Designing a minibinder against a bacterial phospholipase

The surface our binder covers is made mostly of loops, with greasy and aromatic side chains set among charged ones. It belongs to a phospholipase from unclassified Alphaproteobacteria.

Target sequence: MTNLTGPQRPPESGEKAKQLVIFLHGLGADGNDLISLADFFSDALPDAHFVSPDAPYPCDMYPMGRQWFSLLERSEEAILKGVKTAEPILNAFIDAKKKELDLEDKDIFLIGFSQGTMLSLHTAFRRPKPLGGILGYSGALVAPHLLKDELVSKPHVCLIHGEADEIVPFDAFGNAMSVLQKQGIMVHGYSQEGLGHGIDPAGIQLGIKFLKNEL

Starting binder, 94 residues: MSSSESGEVLFEVEIDDFRVRVILSGDLIRVFVFKPGSDDPIEIAYYNRKTRTHELLASDDEDVREFLEKRKLNLKEMFFFAQRQVRDEDTYYF

Co-folded model of the target and the binder:
């Protein structure tokens, strides 16, 4: 099993970690890309340990970046195969960090961007116990037709998506919201007019509120 | 690099045995391909950083047309990567 590594930030409080926040970066980035968001999220979770692992594979389309799975082939079947290949790698990392920090699933949050959100959602709903929460930026629900039969646990979810996103089209946001609500998952959704593929200050503030359980 | 490829090479990758070279030339991020076994660059797309628009370029070469049609969504991602590289900063928050 591939071991993931990447930048980390210990709890800002200096105390023993009470939560673990795992960032999952998008295609062609690496663990350095999202770790700076810990500066903002530490205000919500001063006792959280933050980690941003590098995805396990070199990116097919950008040699200086990483990928969780290939997006060269964009059929539903290819994307699902990729996500299912990455899922056990992410689960092994979650379980190793959970044991290292002496935490429970309910203390662990996944924060994804783009394909990192895709992997976060797919993985979290199939875990035996619900994670503390899933904050997904600019992502999609992979193979939504399978969720009814494969759903194991229902963590709280927050999805944030730019309406002008040309990389992960905005239709993915509405589809994910609809499917998750139908499955009885507590999901908060926010669309951002004028935003393309990215995270802006308003999206960060919504994420802070989510992590504080103030939505 | 041929005279049609003048500029700073940002990166190069291989997709479907085509070499894909992405170049910064002034305000343009330009994408060239090399057919398998060829050193002759063929420009297939560019992104204008000033106007924030992109163009896919027609080609008389059937193999290049097929590559472009198959990979046009991947080209959008490569423009995203190229712009992040040129700005040398995190692009996920401001």
């Amino acid at each position: 099993m591939t071991n993931l590594t990447g930048p980390q930030r210990p709890p800002e409080s200096g105390e023993k970690a009470k939560q673990l926040v795992i960032f999952l970066h998008g295609l062609g980035a690496d663990g350095n890309d999202l770790i700076s968001l810990a500066d903002f999220f530490s205000d919500a979770l001063p006792d959280a340990h933050f980690v941003s692992p590098d995805a396990p594979y070199p990116c097919d389309m950008y040699p200086m970046g990483r990928q969780w799975f290939s997006l060269l082939e964009r059929s539903e079947e290819a994307i699902l195969k990729g996500v299912k290949t990455a899922e056990p790698i992410l689960n092994a990392f979650i379980d190793a960090k959970k044991k290292e920090l002496d935490l429970e699933d309910k203390d662990i949050f996944l924060i994804g961007f783009s394909q990192g959100t895709m992997l976060s959602l797919h993985t979290a709903f199939r875990r035996p116990k619900p994670l503390g929460g899933i904050l997904g930026y600019s992502g999609a629900l992979v193979a939504p037709h399978l969720l009814k039969d494969e759903l194991v646990s229902k963590p709280h979810v927050c999805l944030i998506h730019g309406e002008a996103d040309e990389i992960v089209p905005f239709d993915a946001f509405g589809n994910a919201m609809s499917v998750l609500q139908k499955q009885g998952i507590m999901v908060h959704g926010y669309s951002q007019e004028g935003l393309g593929h990215g995270i802006d200050p308003a999206g960060i503030q919504l994420g802070i509120k989510f992590l504080k359980n103030e939505l | 690099m041929s005279s049609s490829e003048s500029g700073e090479v940002l990166f190069e990758v291989e997709i479907d045995d085509f070499r894909v070279r992405v170049i910064l030339s002034g305000d343009l991020i330009r994408v060239f391909v090399f057919k398998p076994g060829s050193d002759d660059p063929i420009e297939i797309a560019y992104y204008n950083r000033k106007t924030r628009t992109h163009e896919l370029l027609a080609s008389d070469d059937e193999d290049v047309r097929e590559f472009l049609e198959k990979r046009k969504l991947n080209l959008k991602e490569m423009f995203f990567f190229a712009q992040r590289q040129v700005r040398d900063e995190d692009t996920y928050y401001f």

The binder meets this surface with its first strand, a helix and its C-terminal tail. Every structure here is a prediction, and every outcome is computed from those structures rather than measured. Substitutions are always in the binder, and each variant is built on the running best and compared with it.

1. We begin with His54Tyr and Phe81Met. His54 has no lasting contact, while Phe81, on the helix, lies against target Leu27, Gly28, Cys59, Met61 and Tyr62. The predicted effect is positive, and both substitutions are carried forward. Met81 keeps all those neighbours but Cys59, Tyr54 grazes target Glu166, and binder Lys76 gains a salt bridge to that glutamate. Flexible methionine may fit this greasy patch better, though the credit cannot be divided.

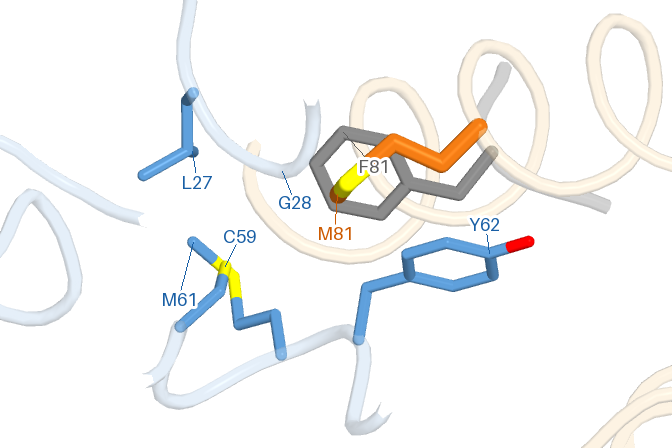
Phe81Met beside target Leu27, Gly28, Met61 and Tyr62, with the old side chain gray, the new one orange and the target's residues blue. The close-ups each come from a single predicted structure, whose polar contacts are dashed; only those that persist from model to model count as bonds in the text.

2. Next come Glu77His, Phe80Met and Phe94Ala. Glu77 touches target Leu27 and Ile167 and pairs with target Arg74; Phe80 rests on target Phe113 and His197, and Phe94 on target Phe40 and Pro201. This is expected to hurt. His77 adds target Leu71 but lacks the salt bridge, Met80 reaches only Ile167, and Ala94 holds nothing. Removing both rings probably costs useful packing.

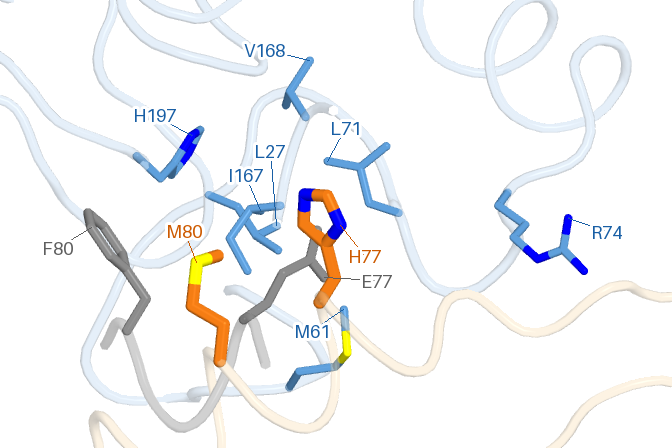
Glu77His and Phe80Met near target Leu27, Arg74, Ile167 and His197.

3. Now take Asn74His, Glu77Lys and Arg84Tyr. Asn74 sits against target Met61 and Leu72 and hydrogen-bonds to the backbone of target Leu71. Glu77 and Arg84 form salt bridges with target Arg74 and Asp33, respectively. The predicted effect is strongly negative. No reliable binding position emerges, so we cannot read new contacts; losing both charge pairs and putting lysine near an arginine are plausible causes.

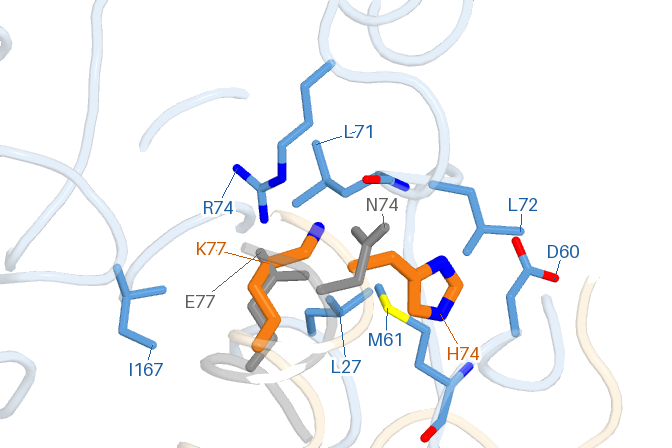
Glu77Lys and Asn74His, laid onto the earlier design's pose, near target Met61, Leu71, Leu72 and Arg74.

4. This variant combines Ile15Met, Phe80Gln and Arg84Tyr. Ile15 leans on target Leu72, Phe80 on target Phe113 and His197, and Arg84 pairs with target Asp33. It is expected to hurt badly, and again the binder cannot be placed with confidence. Arg84Tyr is common to this variant and the previous one, which casts suspicion on the lost charge without isolating it.

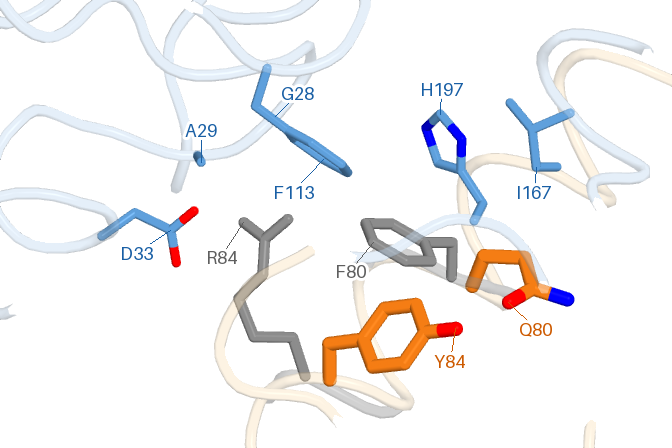
Arg84Tyr and Phe80Gln near target Asp33, Phe113 and His197.

5. Consider Ile42Glu, Phe80Gly and Tyr93Arg. Ile42 has no regular partner, Phe80 covers target Phe113 and His197, and Tyr93 only brushes target Leu37, Ile199 and Ile204. The prediction is negative. Glu42 and Gly80 make no lasting contact, while Arg93 hydrogen-bonds to Ile199 backbone to backbone, which needs no particular side chain. The missing ring at position 80 is a likely cost.

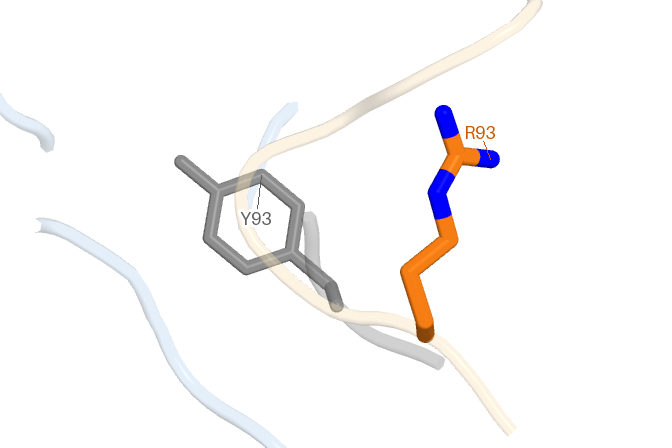
Tyr93Arg, with the old binder laid onto the new pose and no target residue close enough to draw.

6. Along the helix we have Arg71Tyr, Glu77Leu and Gln85Ser. Arg71 hydrogen-bonds to the backbone of target Leu72 and pairs with target Glu73; Glu77 pairs with target Arg74; Gln85 hydrogen-bonds to target Tyr62. We see a large negative predicted effect. Tyr71 lies on target Met61 and Leu72, Leu77 retains packing with target Leu27 and Ile167, and the shorter Ser85 hardly reaches Tyr62. Greasy contact apparently cannot replace all these polar links at once.

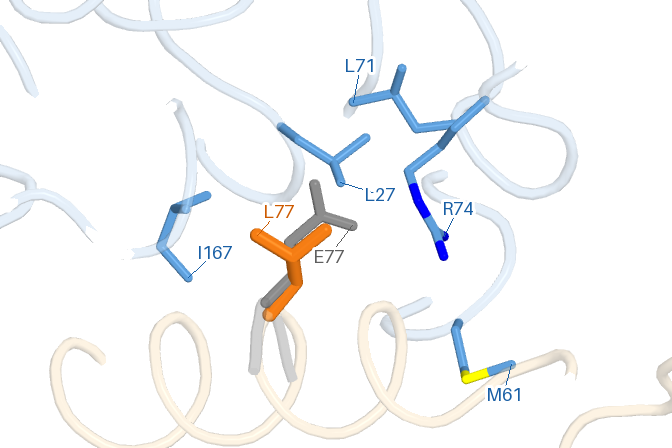
Glu77Leu among target Leu27, Met61, Leu71, Arg74 and Ile167.

7. Here are Leu73Asp, Phe80Tyr and Tyr92Phe. Leu73 touches target Arg74, Phe80 touches target Phe113 and His197, and Tyr92 shares a backbone hydrogen bond with target Ile199. The set is expected to help, and becomes the running best. Tyr80 rests on target Ile167 and His197 and hydrogen-bonds to the latter's backbone. Phe92 settles against target Ser36, Leu37 and Ile199, and binder Thr91 gains hydrogen bonds to target Asp33. Asp73 only skims Arg74, and binder Lys76 loses its salt bridge. The gain plausibly comes from adding a hydroxyl where it has a partner and removing one from greasy surroundings.

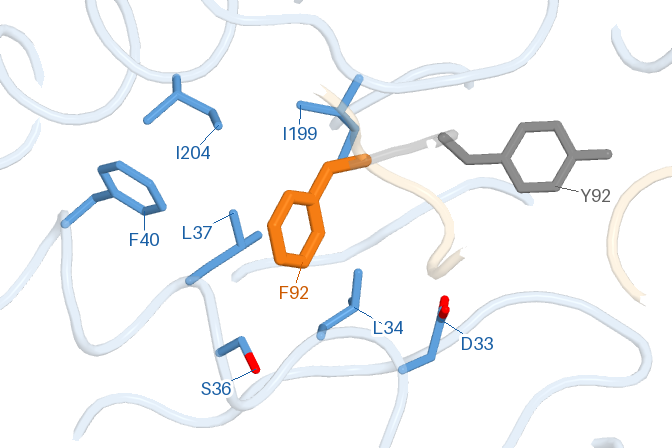
Tyr92Phe near target Asp33, Ser36, Leu37 and Ile199.

8. We turn to Asn74Phe and Tyr93Ile. Asn74 hydrogen-bonds to the backbone of target Leu71 and Leu72, and Tyr93 to that of target Ile199. The predicted effect is negative. Ile93 keeps its backbone bond and touches target Leu195 and Gly198, but Phe74 contacts only target Met61, and binder Arg71 loses its salt bridge. A phenyl ring cannot replace an amide's hydrogen bonds, which may explain the decline.

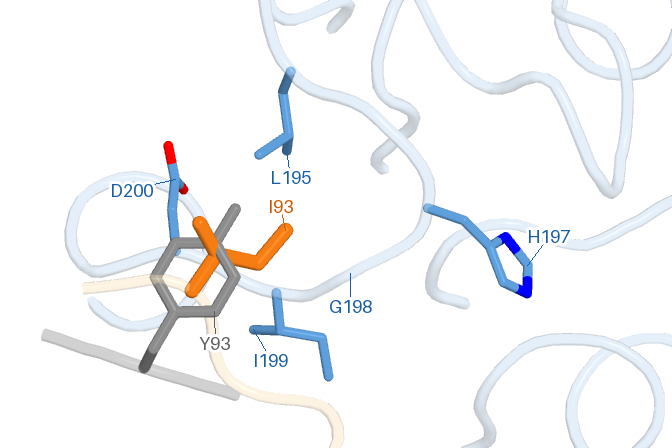
Tyr93Ile beside target Leu195, Gly198 and Ile199.

9. Phe11Arg, Tyr80Leu and Phe94Leu each replace a ring. Phe11 lies on target Tyr62 and Pro63, Tyr80 on target Ile167 and His197, and Phe94 on target Phe40. Together they are expected to hurt greatly. The binder shifts, and although Arg11 forms a salt bridge with target Asp60, neither leucine finds a steady partner. The rings may have been holding the binder in place.

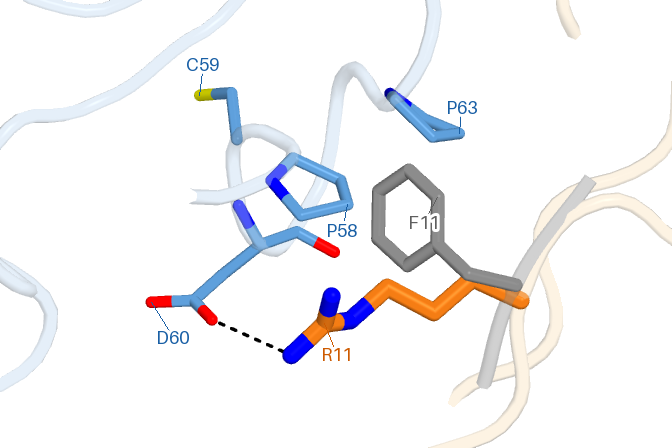
Phe11Arg near target Asp60 and Pro63, with the old binder laid onto the new pose.

10. Now for Ile15Met, Arg71Lys and Glu77Thr. Ile15 and Arg71 both contact target Leu72, Arg71 pairs with target Glu73, and Glu77 meets target Leu27 and Arg74. The predicted effect comes out negative. Met15 and Thr77 reach target Met61, but Lys71 merely grazes Leu72, without the hydrogen bond or salt bridge. Positive charge alone seems insufficient here; arginine's broad guanidinium group may matter.

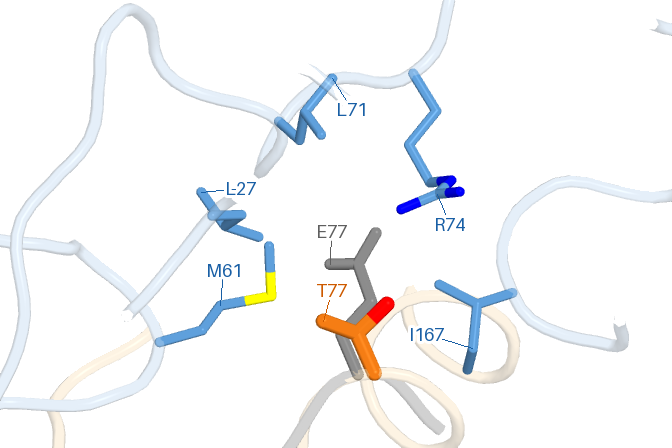
Glu77Thr near target Leu27, Met61 and Arg74.

11. Take Arg71Thr, Glu77Met and Phe94Tyr. Arg71 holds target Leu72 and Glu73, Glu77 meets target Leu27 and Arg74, and Phe94 touches target Phe40. These are expected to hurt. Met77 fits against target Leu27, Met61 and Ile167, but Thr71 loses touch with the target and Tyr94 only brushes target Gly198 and Ile199. Threonine is probably too short to do arginine's job.

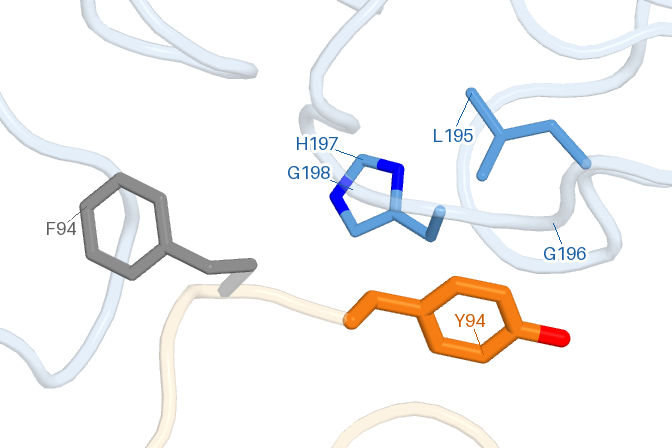
Phe94Tyr near target Leu195, His197 and Gly198, with the old binder laid onto the new pose.

12. The pair Lys70Gln and Asp90Asn removes two charges. Lys70 scarcely meets target Glu73, and Asp90 sits against the like-charged target Asp33. The predicted effect is about neutral, and neither is kept. Gln70 has no lasting contact, and Asn90 stays on Asp33 without the repulsion. Either these charges matter little or their effects cancel.

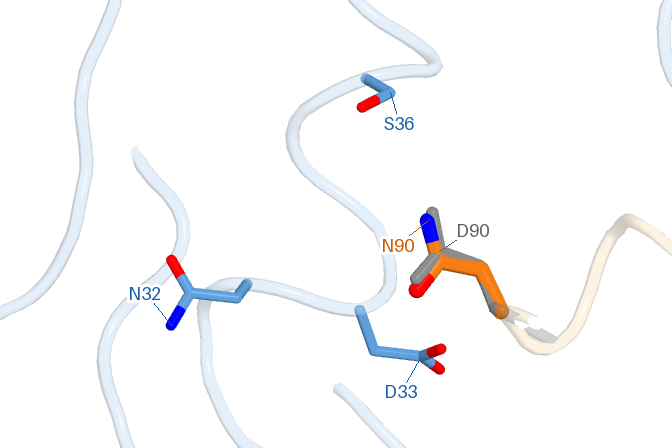
Asp90Asn beside target Asn32, Asp33 and Ser36.

13. Next are Val13Thr, Glu77Val and Arg87Gly. Val13 lies on target Met61, Tyr62 and Pro63, Glu77 meets target Leu27 and Arg74, and Arg87 has no steady partner. The predicted effect is positive, and all three are carried forward. Thr13, similar in shape to valine, keeps Pro63 and hydrogen-bonds to the backbone of target Asp60, a plausible source of the gain. Val77 rests on Met61, and Gly87 stays out of contact. So the salt bridge at position 77 is dispensable, at least in this combination.

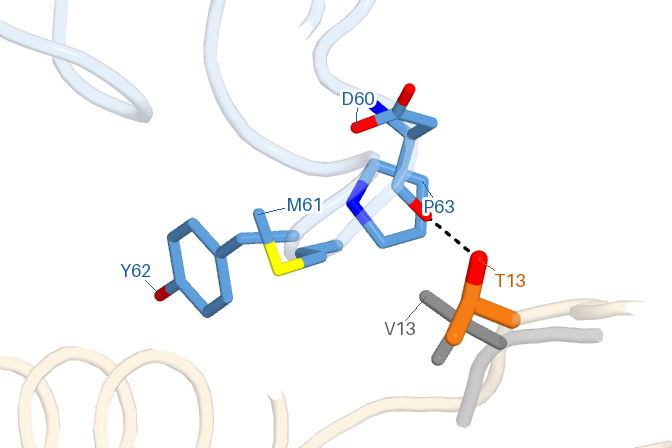
Val13Thr beside target Asp60, Met61, Tyr62 and Pro63.

14. Consider Leu10His, Arg71Leu and Arg84Asn. Leu10 grazes target Met64, while Arg71 and Arg84 pair with target Glu73 and Asp33. The change is expected to hurt severely. The prediction yields no trustworthy placement, probably because both arginines' charge pairs are gone.

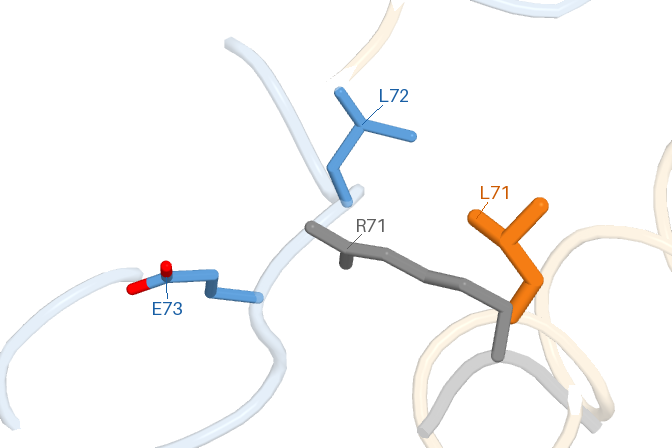
Arg71Leu beside target Leu72 and Glu73.

15. We come to Gln85Val, Tyr93Phe and Phe94Leu. Gln85 hydrogen-bonds to target Tyr62, Tyr93 lies along target Leu195, His197, Gly198 and Asp200, and Phe94 covers target Pro201 and Ile204. The predicted effect is negative. The pose changes: Phe93 moves to target Asp33, Leu34, Phe113 and Ile199, Leu94 makes only glancing contacts, and Val85 touches Tyr62 without a hydrogen bond. That lost bond and the rearranged tail may both contribute.

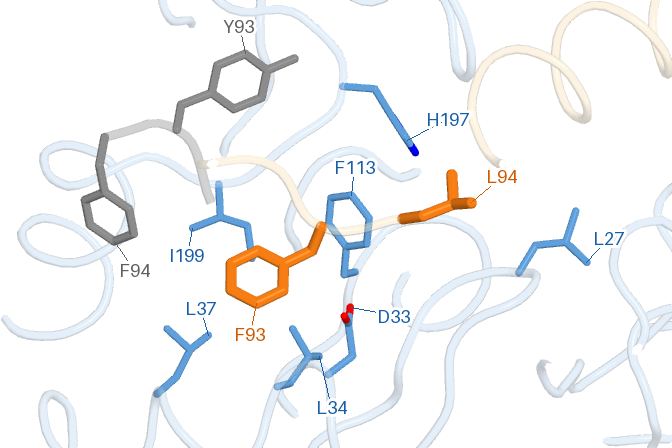
Tyr93Phe and Phe94Leu near target Asp33, Leu34, Phe113 and Ile199, with the old binder laid onto the new pose.

The best design overall is variant 13, which carries Val13Thr, His54Tyr, Leu73Asp, Glu77Val, Phe80Tyr, Phe81Met, Arg87Gly and Tyr92Phe. Its interface is confidently modelled, and it is predicted to bind far better than the start.

Final sequence: MSSSESGEVLFETEIDDFRVRVILSGDLIRVFVFKPGSDDPIEIAYYNRKTRTYELLASDDEDVREFLEKRKDNLKVMFYMAQRQVGDEDTFYF

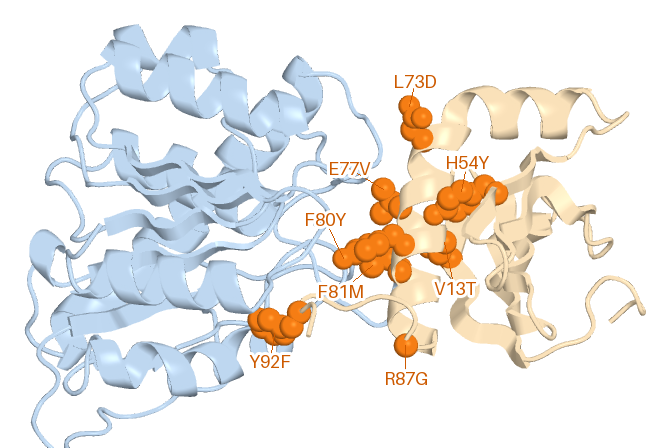
The final complex, with the target pale blue, the binder pale orange and side chains that differ from the start as orange spheres.

So what does this target want? Substitutions always came in groups, so these preferences are inferences. On the binder's helix, the predictions favor arginines at 71 and 84, facing target Glu73 and Asp33, and amides at 74 and 85, bonding to the target's Leu72 backbone and Tyr62. They favor tyrosine at 80 against target His197, methionine at 81 on target Leu27 and Tyr62, and accept valine at 77 on target Met61.

On the strand, they favor Phe11 against target Tyr62 and a small hydroxyl side chain at 13 for the backbone of target Asp60. In the tail, they favor Phe92, Tyr93 and Phe94 spread around target Ile199, with backbone hydrogen bonds to that residue. Avoid replacing either arginine, swapping the amides for side chains that lose their hydrogen bonds, or removing the rings at 80 and 94: every variant that does so is predicted to bind less well.